Scientist: The target is the ATP-dependent zinc metalloprotease FtsH from unclassified Planctomycetota, possibly just one domain of it: MNDTGHPEAEAWHEAGHAVVAHLLGGRVRELTLEAEEEHLEGRASIEWRGLDASALAVVSGQVALGGPLAELLFRGDDSLDDPELLSTWEQDWSEVERCARVVEANAALRARLIRTWIDRVQGLLADDRVEERIARVADALDAHGTLDEELFESSLVD

The starting design is a 63-residue minibinder: MASADESLDDRIIAYIESLAERLGLEEVLEDARELLDKALEADEEAERRGEPPSITIDYFRRR

The predicted pose of the binder on its target:
Amino acid sequence: MNDTGHPEAEAWHEAGHAVVAHLLGGRVRELTLEAEEEHLEGRASIEWRGLDASALAVVSGQVALGGPLAELLFRGDDSLDDPELLSTWEQDWSEVERCARVVEANAALRARLIRTWIDRVQGLLADDRVEERIARVADALDAHGTLDEELFESSLVD
Amino acid sequence: MASADESLDDRIIAYIESLAERLGLEEVLEDARELLDKALEADEEAERRGEPPSITIDYFRRR
């Protein structure tokens, strides 16, 4: 067990994925702190309908940012100085890069694309109503361990 | 050494670029193809069922 295990932070991370996905039109099928894979702790399962690969990459890259950026709100910006914590977000960072490469082949333009996604997600998270939704979903997730679609949607409204 | 005045955005982008360099181009391209393959599989499944295409993507947090 490393020092990055903080139950509320983990719940905020997954809630960040789910709420960002919901705002972008994704359907949150399941949210859990009890991922079965040995090296994983949490999982958010998001269904997307009717998107081609490019459109899918645009929404998926932003949803992938939602976890780490929501967790940063909970923990504080100096969390980026902790290399052990950064490694817990590697799959999300890798998803961002992979999605950006689907959309933009040029490296300089790709970096600008990723900044656009960061700015958009940070803009969403700066809204107090969105942060409140994340907090409610995180509280529900921490209490239940797993949220199915119905319980997730109930948590969004209260 | 990293600048103490770097914006949060700059630090995140720098980390993502550093991660991509460590993973190597072949691994990153294989991961991008996986996304395309999932989208194509969703299209094939939708055709079999007579339904709109859909895909589920999992987002994780590591231990």

Where does it sit?

Colleague: Its first helix lies against the target's W93 and I118, and its second near L56 and R101. Its C-terminal strand pairs with the target's strand around A44 to W48. All structures and binding effects here are computed, with none measured in a laboratory. Each round mutates the template, the best design so far.

Scientist: What does D9E do in the first helix?

Colleague: It is predicted to leave binding about the same, so the template stands. The longer glutamate still rests on the target's R115 and I118, near the like-charged D119. It loses the salt bridge to R115, apparently at little cost.

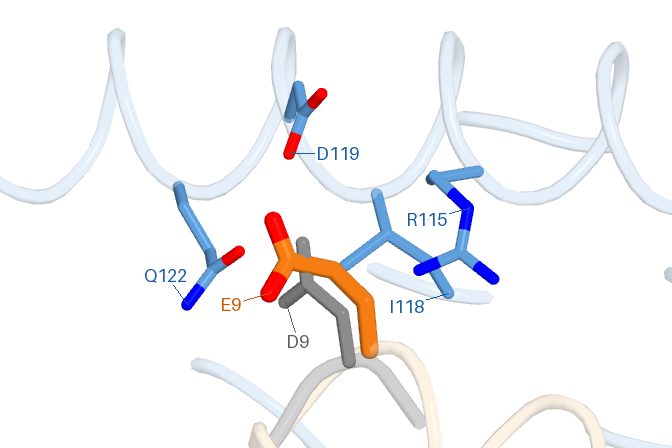
D9E beside the target's R115, I118 and D119, with the old side chain gray, the new one orange and target residues blue. These views use one predicted model apiece and draw its polar contacts as dashes; the text follows the consensus of the predictions, so the two can differ.

Scientist: And I16W in that helix, with Y59D in the strand?

Colleague: The pair is predicted to weaken binding and is dropped. In the template, I16 nestles against the target's W93, V96 and I114, while Y59 fills a pocket lined by H17, I46, S60, V63 and A64. The variant has no reliable pose. Tryptophan could crowd its site, or aspartate could bury a charge.

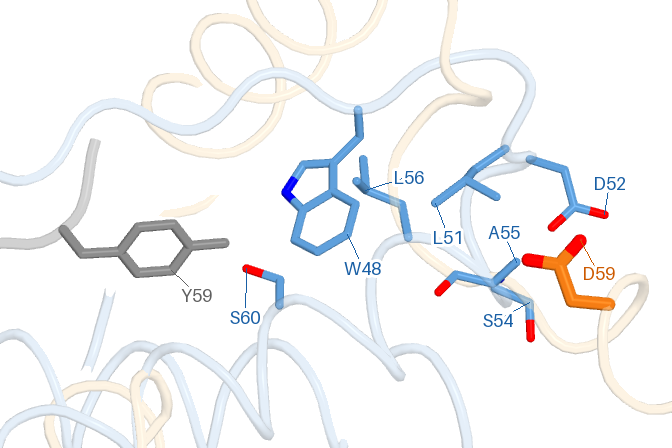
Y59D laid onto the template's pose, with the target's W48, L56 and S60.

Scientist: What about D58N, next along the strand?

Colleague: Predicted binding hardly moves, and D58 stays. Asparagine keeps both the contact with the target's R43 and the hydrogen bond to S45, so the negative charge seems dispensable.

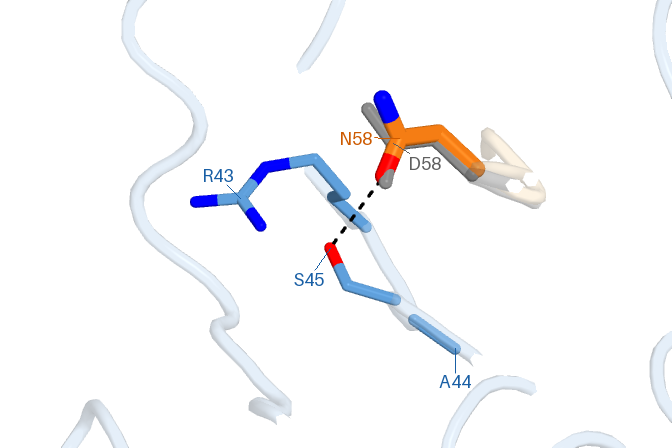
D58N with the target's R43, A44 and S45.

Scientist: How do P53K and R61H fare?

Colleague: They are predicted to weaken binding, so neither is kept. P53, in the loop before the strand, has a backbone hydrogen bond to the target's G50. R61, in the strand, forms salt bridges with the target's E10, E41 and E71, which a shorter, mostly neutral histidine would struggle to match. With no dependable pose and both mutations present, the cause remains open.

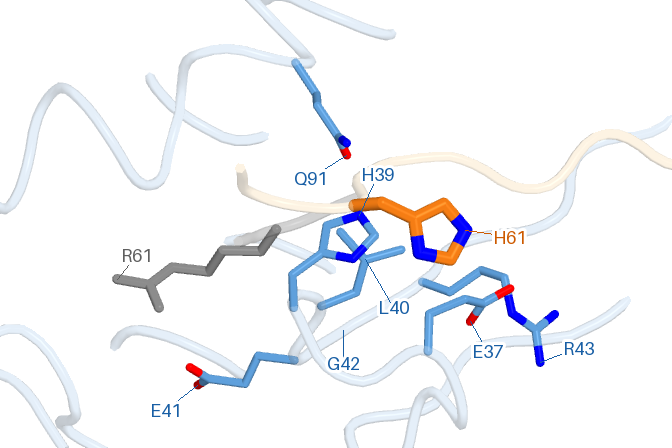
R61H laid onto the template's pose, near the target's L40, E41, G42 and R43.

Scientist: What happens with L19A in the first helix?

Colleague: No real change in binding is predicted, and the template keeps leucine. L19 leans on the target's E90 and W93, which alanine only grazes. That contact seems to contribute little.

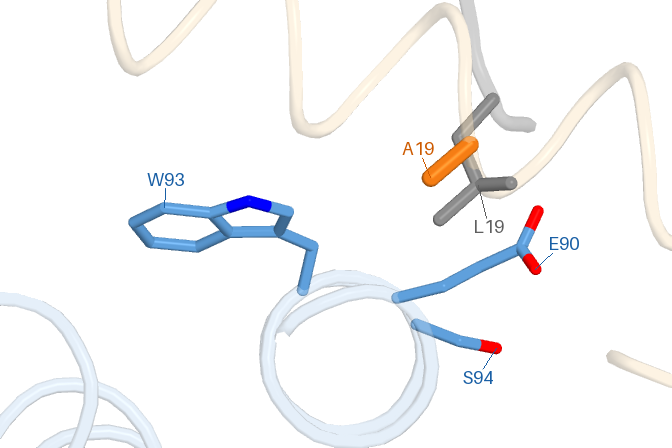
L19A facing the target's E90, W93 and S94.

Scientist: And I12V, on the same face?

Colleague: That is predicted to weaken binding, and I12 stays. The isoleucine sits against the target's W93 and I118. Valine is just one carbon smaller, yet the variant cannot be placed with confidence. I infer that this hydrophobic spot needs filling closely.

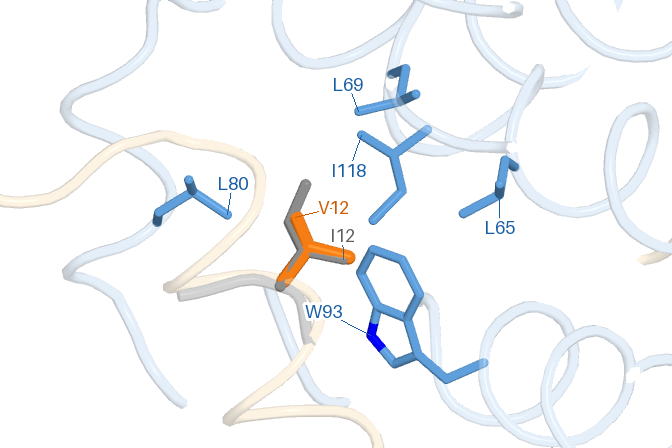
I12V among the target's L65, L80, W93 and I118.

Scientist: What of I16N with F60Q?

Colleague: Binding is predicted to weaken, so both are discarded. Asparagine replaces the helix's hydrophobic contact with the target's W93, V96 and I114. Glutamine replaces a strand ring lying on the target's L40, R43 and Q91. Either polar substitution could cost packing, but the pose is too uncertain to show how.

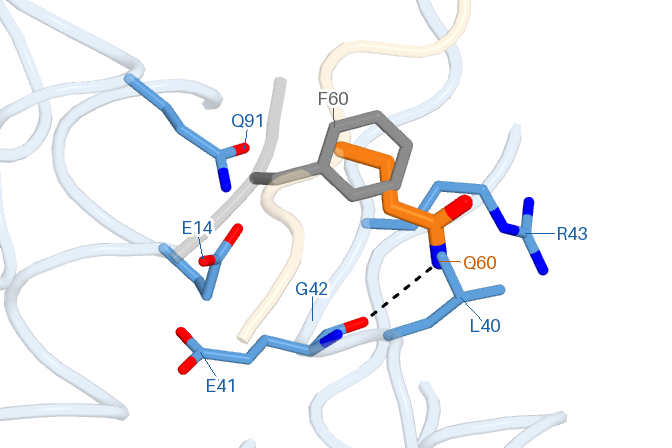
F60Q near the target's L40, R43 and Q91.

Scientist: How about I16V alone?

Colleague: It is predicted to bind much like the template, which stays. Valine holds on to the target's W93 and V96 and trades I114 for E97. Position 16 seems to tolerate the trimming that position 12 does not.

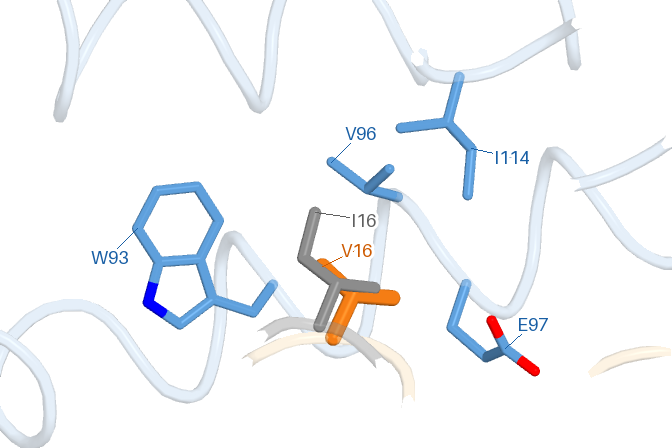
I16V with the target's W93, V96, E97 and I114.

Scientist: What does D9P do?

Colleague: The predicted effect is negligible, so it is not adopted. Proline still touches the target's R115 and I118, shedding both the salt bridge and the like-charge pairing with D119. Those may offset each other, and proline is often tolerated near a helix's start.

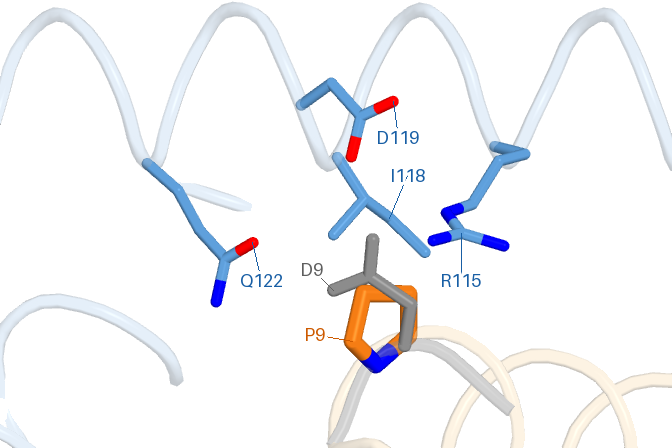
D9P beside the target's R115, I118 and D119.

Scientist: And T56V with Y59F, both in the strand?

Colleague: Together they leave predicted binding about level, and neither is kept. Valine retains threonine's contact with the target's S45 and adds E47. Phenylalanine fills the same pocket as tyrosine without the hydrogen bond to the target's S60, suggesting the ring matters more than the hydroxyl.

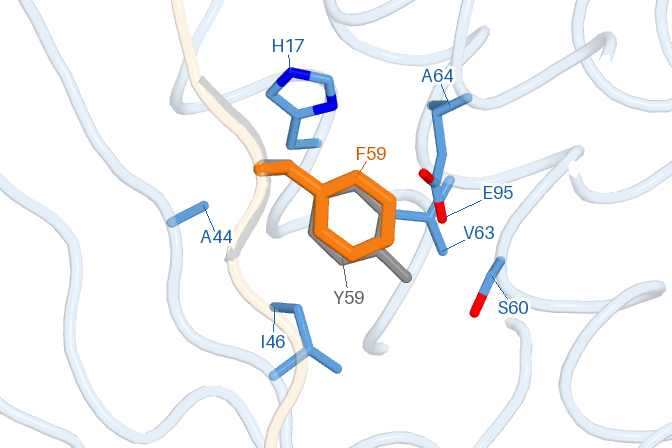
Y59F among the target's H17, I46, S60, V63 and A64.

Scientist: What about Y59M?

Colleague: Methionine is predicted to weaken binding, so tyrosine remains. No trustworthy pose emerges. A flexible hydrophobic chain probably cannot replace a broad, rigid ring against the target's H17, I46 and V63.

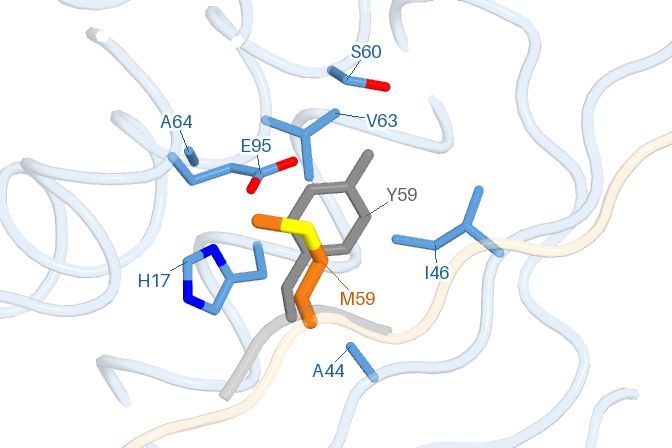
Y59M with the target's H17, I46, V63 and A64.

Scientist: How does R22K do, late in the first helix?

Colleague: Binding is predicted to hold steady, and the template is unchanged. Arginine only brushes the target's E90, whereas lysine forms a salt bridge with it. The binder's R62 loses its own bridge to E90, so this may simply exchange partners.

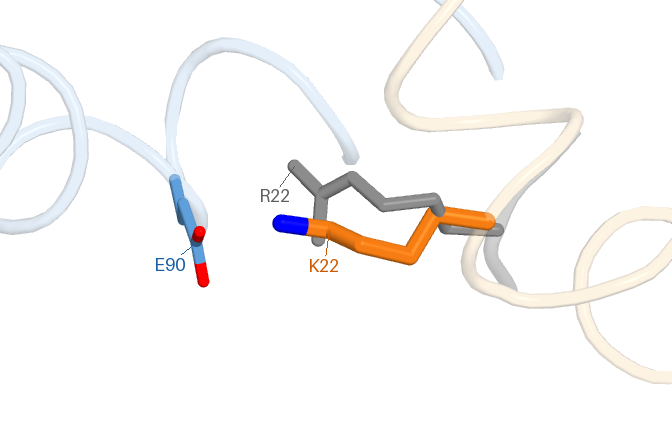
R22K near the target's E90.

Scientist: And A32S in the second helix, with R61F?

Colleague: The prediction is for little change, so neither carries forward. Serine hydrogen-bonds to the backbone of the target's R98, which alanine scarcely reaches. Phenylalanine gives up arginine's salt bridges but lies against the target's E14, H17 and A44, keeping the backbone bonds to E41 and G42. The new contacts may compensate for the lost ones.

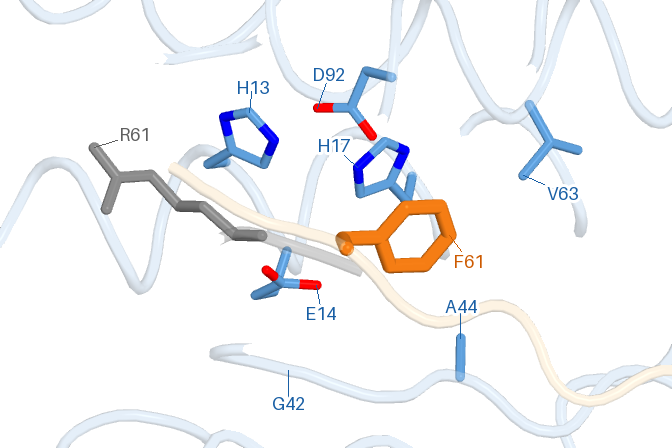
R61F with the target's E14, H17, G42 and A44.

Scientist: What about D9E together with S54I, at the start of the strand?

Colleague: This pair is predicted to strengthen binding greatly and becomes the template. E9 again loses the bridge to the target's R115. Isoleucine swaps serine's hydrogen bond to the target's E47 for packing against E47 and R49. The binder's second helix also gains contacts, with V28 reaching the target's E97 and L35 reaching C99 and V102.

Since D9E alone made little difference, S54I is the likely source. Its branched side chain suits a strand and can cover the nonpolar stems of those charged neighbors.

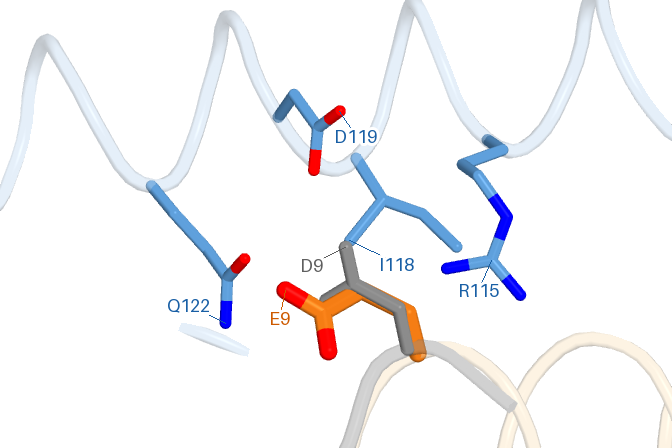
D9E with the target's R115, I118, D119 and Q122.

Scientist: What do L35W in the second helix and P52L in the loop do?

Colleague: They are predicted to weaken binding sharply, and both are dropped. Tryptophan keeps leucine's contacts with the target's R98, C99 and V102 and adds L56 and A57, while L52 settles closer to G50 than proline does. However, the binder's V28 loses the target's E97 and R101. The bulky ring may displace the helix, or losing proline may loosen the loop.

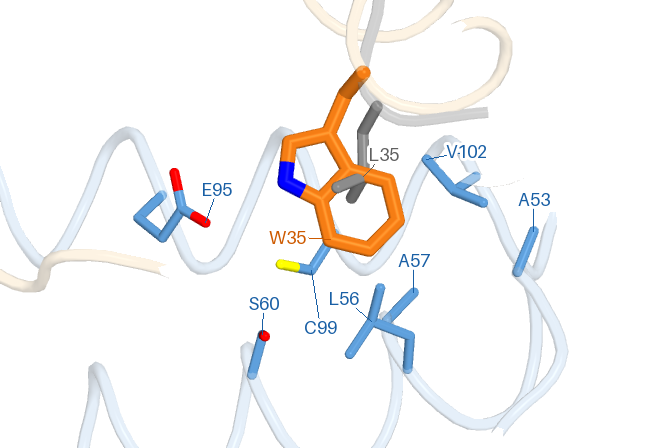
L35W among the target's L56, A57, C99 and V102.

Scientist: And Y15Q in the first helix?

Colleague: Glutamine is predicted to strengthen binding and joins the template. Tyrosine rests on the target's L86, E90 and W93, hydrogen-bonding to E90. Glutamine instead lies against L80 and L86 and hydrogen-bonds to W93 and the backbone of L80. Its amide can both donate and accept hydrogen bonds, which plausibly suits this spot better.

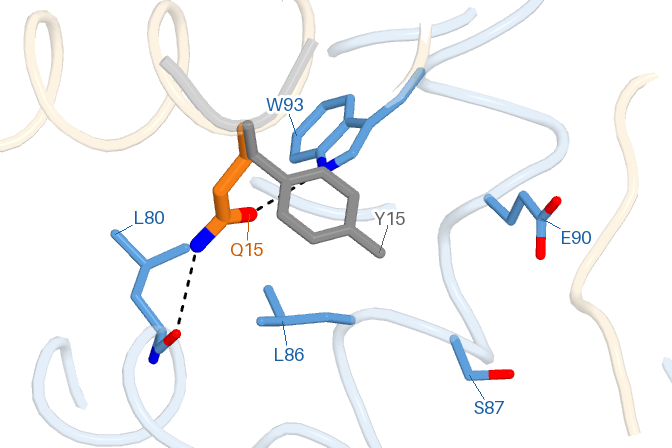
Y15Q with the target's L80, L86, E90 and W93.

Scientist: How about I16F with L19N, in the same helix?

Colleague: Predicted binding weakens severely, so the template stands. I16 contacts the target's W93, V96 and I114, and L19 contacts E90, W93 and S94, but the variant has no credible pose. Given that L19A was tolerated, I suspect crowding by phenylalanine, though asparagine could also unsettle the helix.

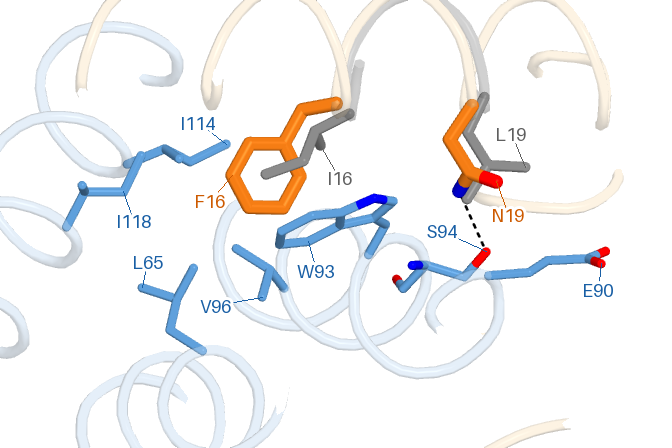
I16F and L19N near the target's E90, W93, V96 and I114.

Scientist: What happens with V28A in the second helix and Y59L?

Colleague: They are predicted to weaken binding by a wide margin and are not kept. Alanine retains the target's R101 but loses E97. Leucine still reaches the target's H17, V63 and E95 but loses I46, S60 and A64. An underfilled pocket would agree with Y59M, although V28A may share the cost.

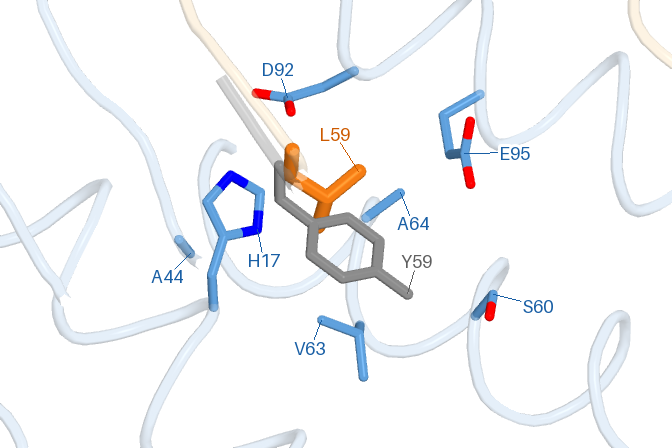
Y59L with the target's H17, S60, V63, A64 and E95.

Scientist: And D31Y in the second helix, with R61H?

Colleague: This combination is also predicted to weaken binding greatly, leaving the template as it is. D31 contacts the target's R98. Tyrosine spreads onto E95, C99 and V102 too, hydrogen-bonding to E95, while the binder's L35 loses R98 and V102. Histidine hydrogen-bonds to the target's E14 but forfeits the bridges to E10, E41 and E71. The R61F variant lost those without a net penalty, so they may not be the whole explanation.

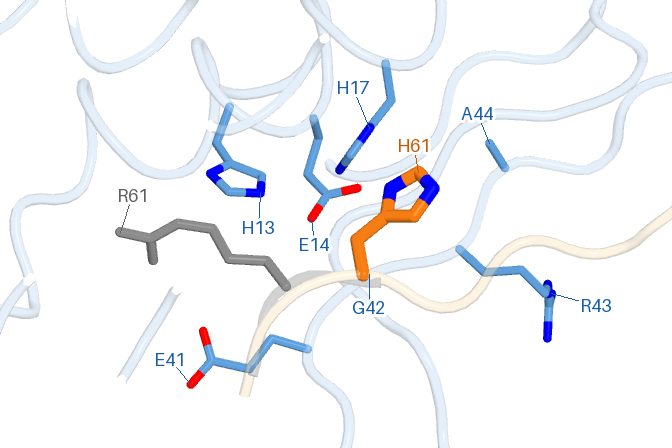
R61H near the target's H13, E14, H17 and E41.

Scientist: Which design is best overall?

Colleague: The one carrying D9E, Y15Q and S54I, with a confidently modelled interface and much stronger predicted binding than the start: MASADESLEDRIIAQIESLAERLGLEEVLEDARELLDKALEADEEAERRGEPPIITIDYFRRR

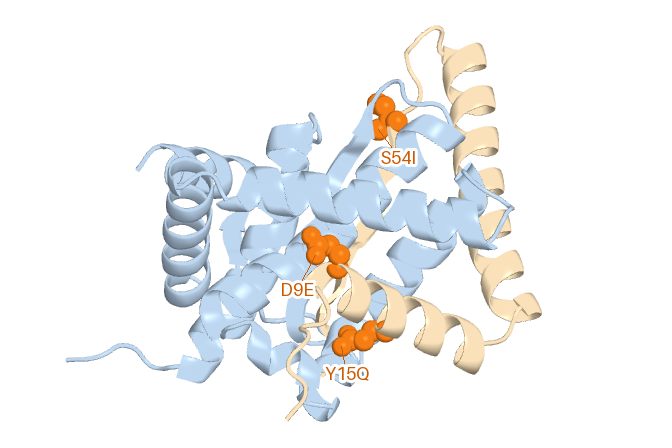
The final complex, with the target pale blue, the binder pale orange and side chains that differ from the start as orange spheres.

Scientist: So what does this target want from a binder?

Colleague: The predictions favor a strand paired with the target's own, with isoleucine at binder position 54 over the target's E47 and R49, and an aromatic ring at 59 in the pocket by H17 and V63. In the first helix they favor isoleucine at 12, isoleucine or valine at 16, and glutamine at 15 to hydrogen-bond with the target's L80 and W93. Arginine at 61 complements the target's glutamates, though phenylalanine is tolerated alongside A32S. Binder positions 9, 19, 22 and 58 accept the single mutations tried.

They argue against valine at 12 and methionine at 59. With less certainty, because these came in pairs, they also disfavor large or polar residues at 16, leucine or aspartate at 59, histidine at 61, and bulky rings at 31 and 35.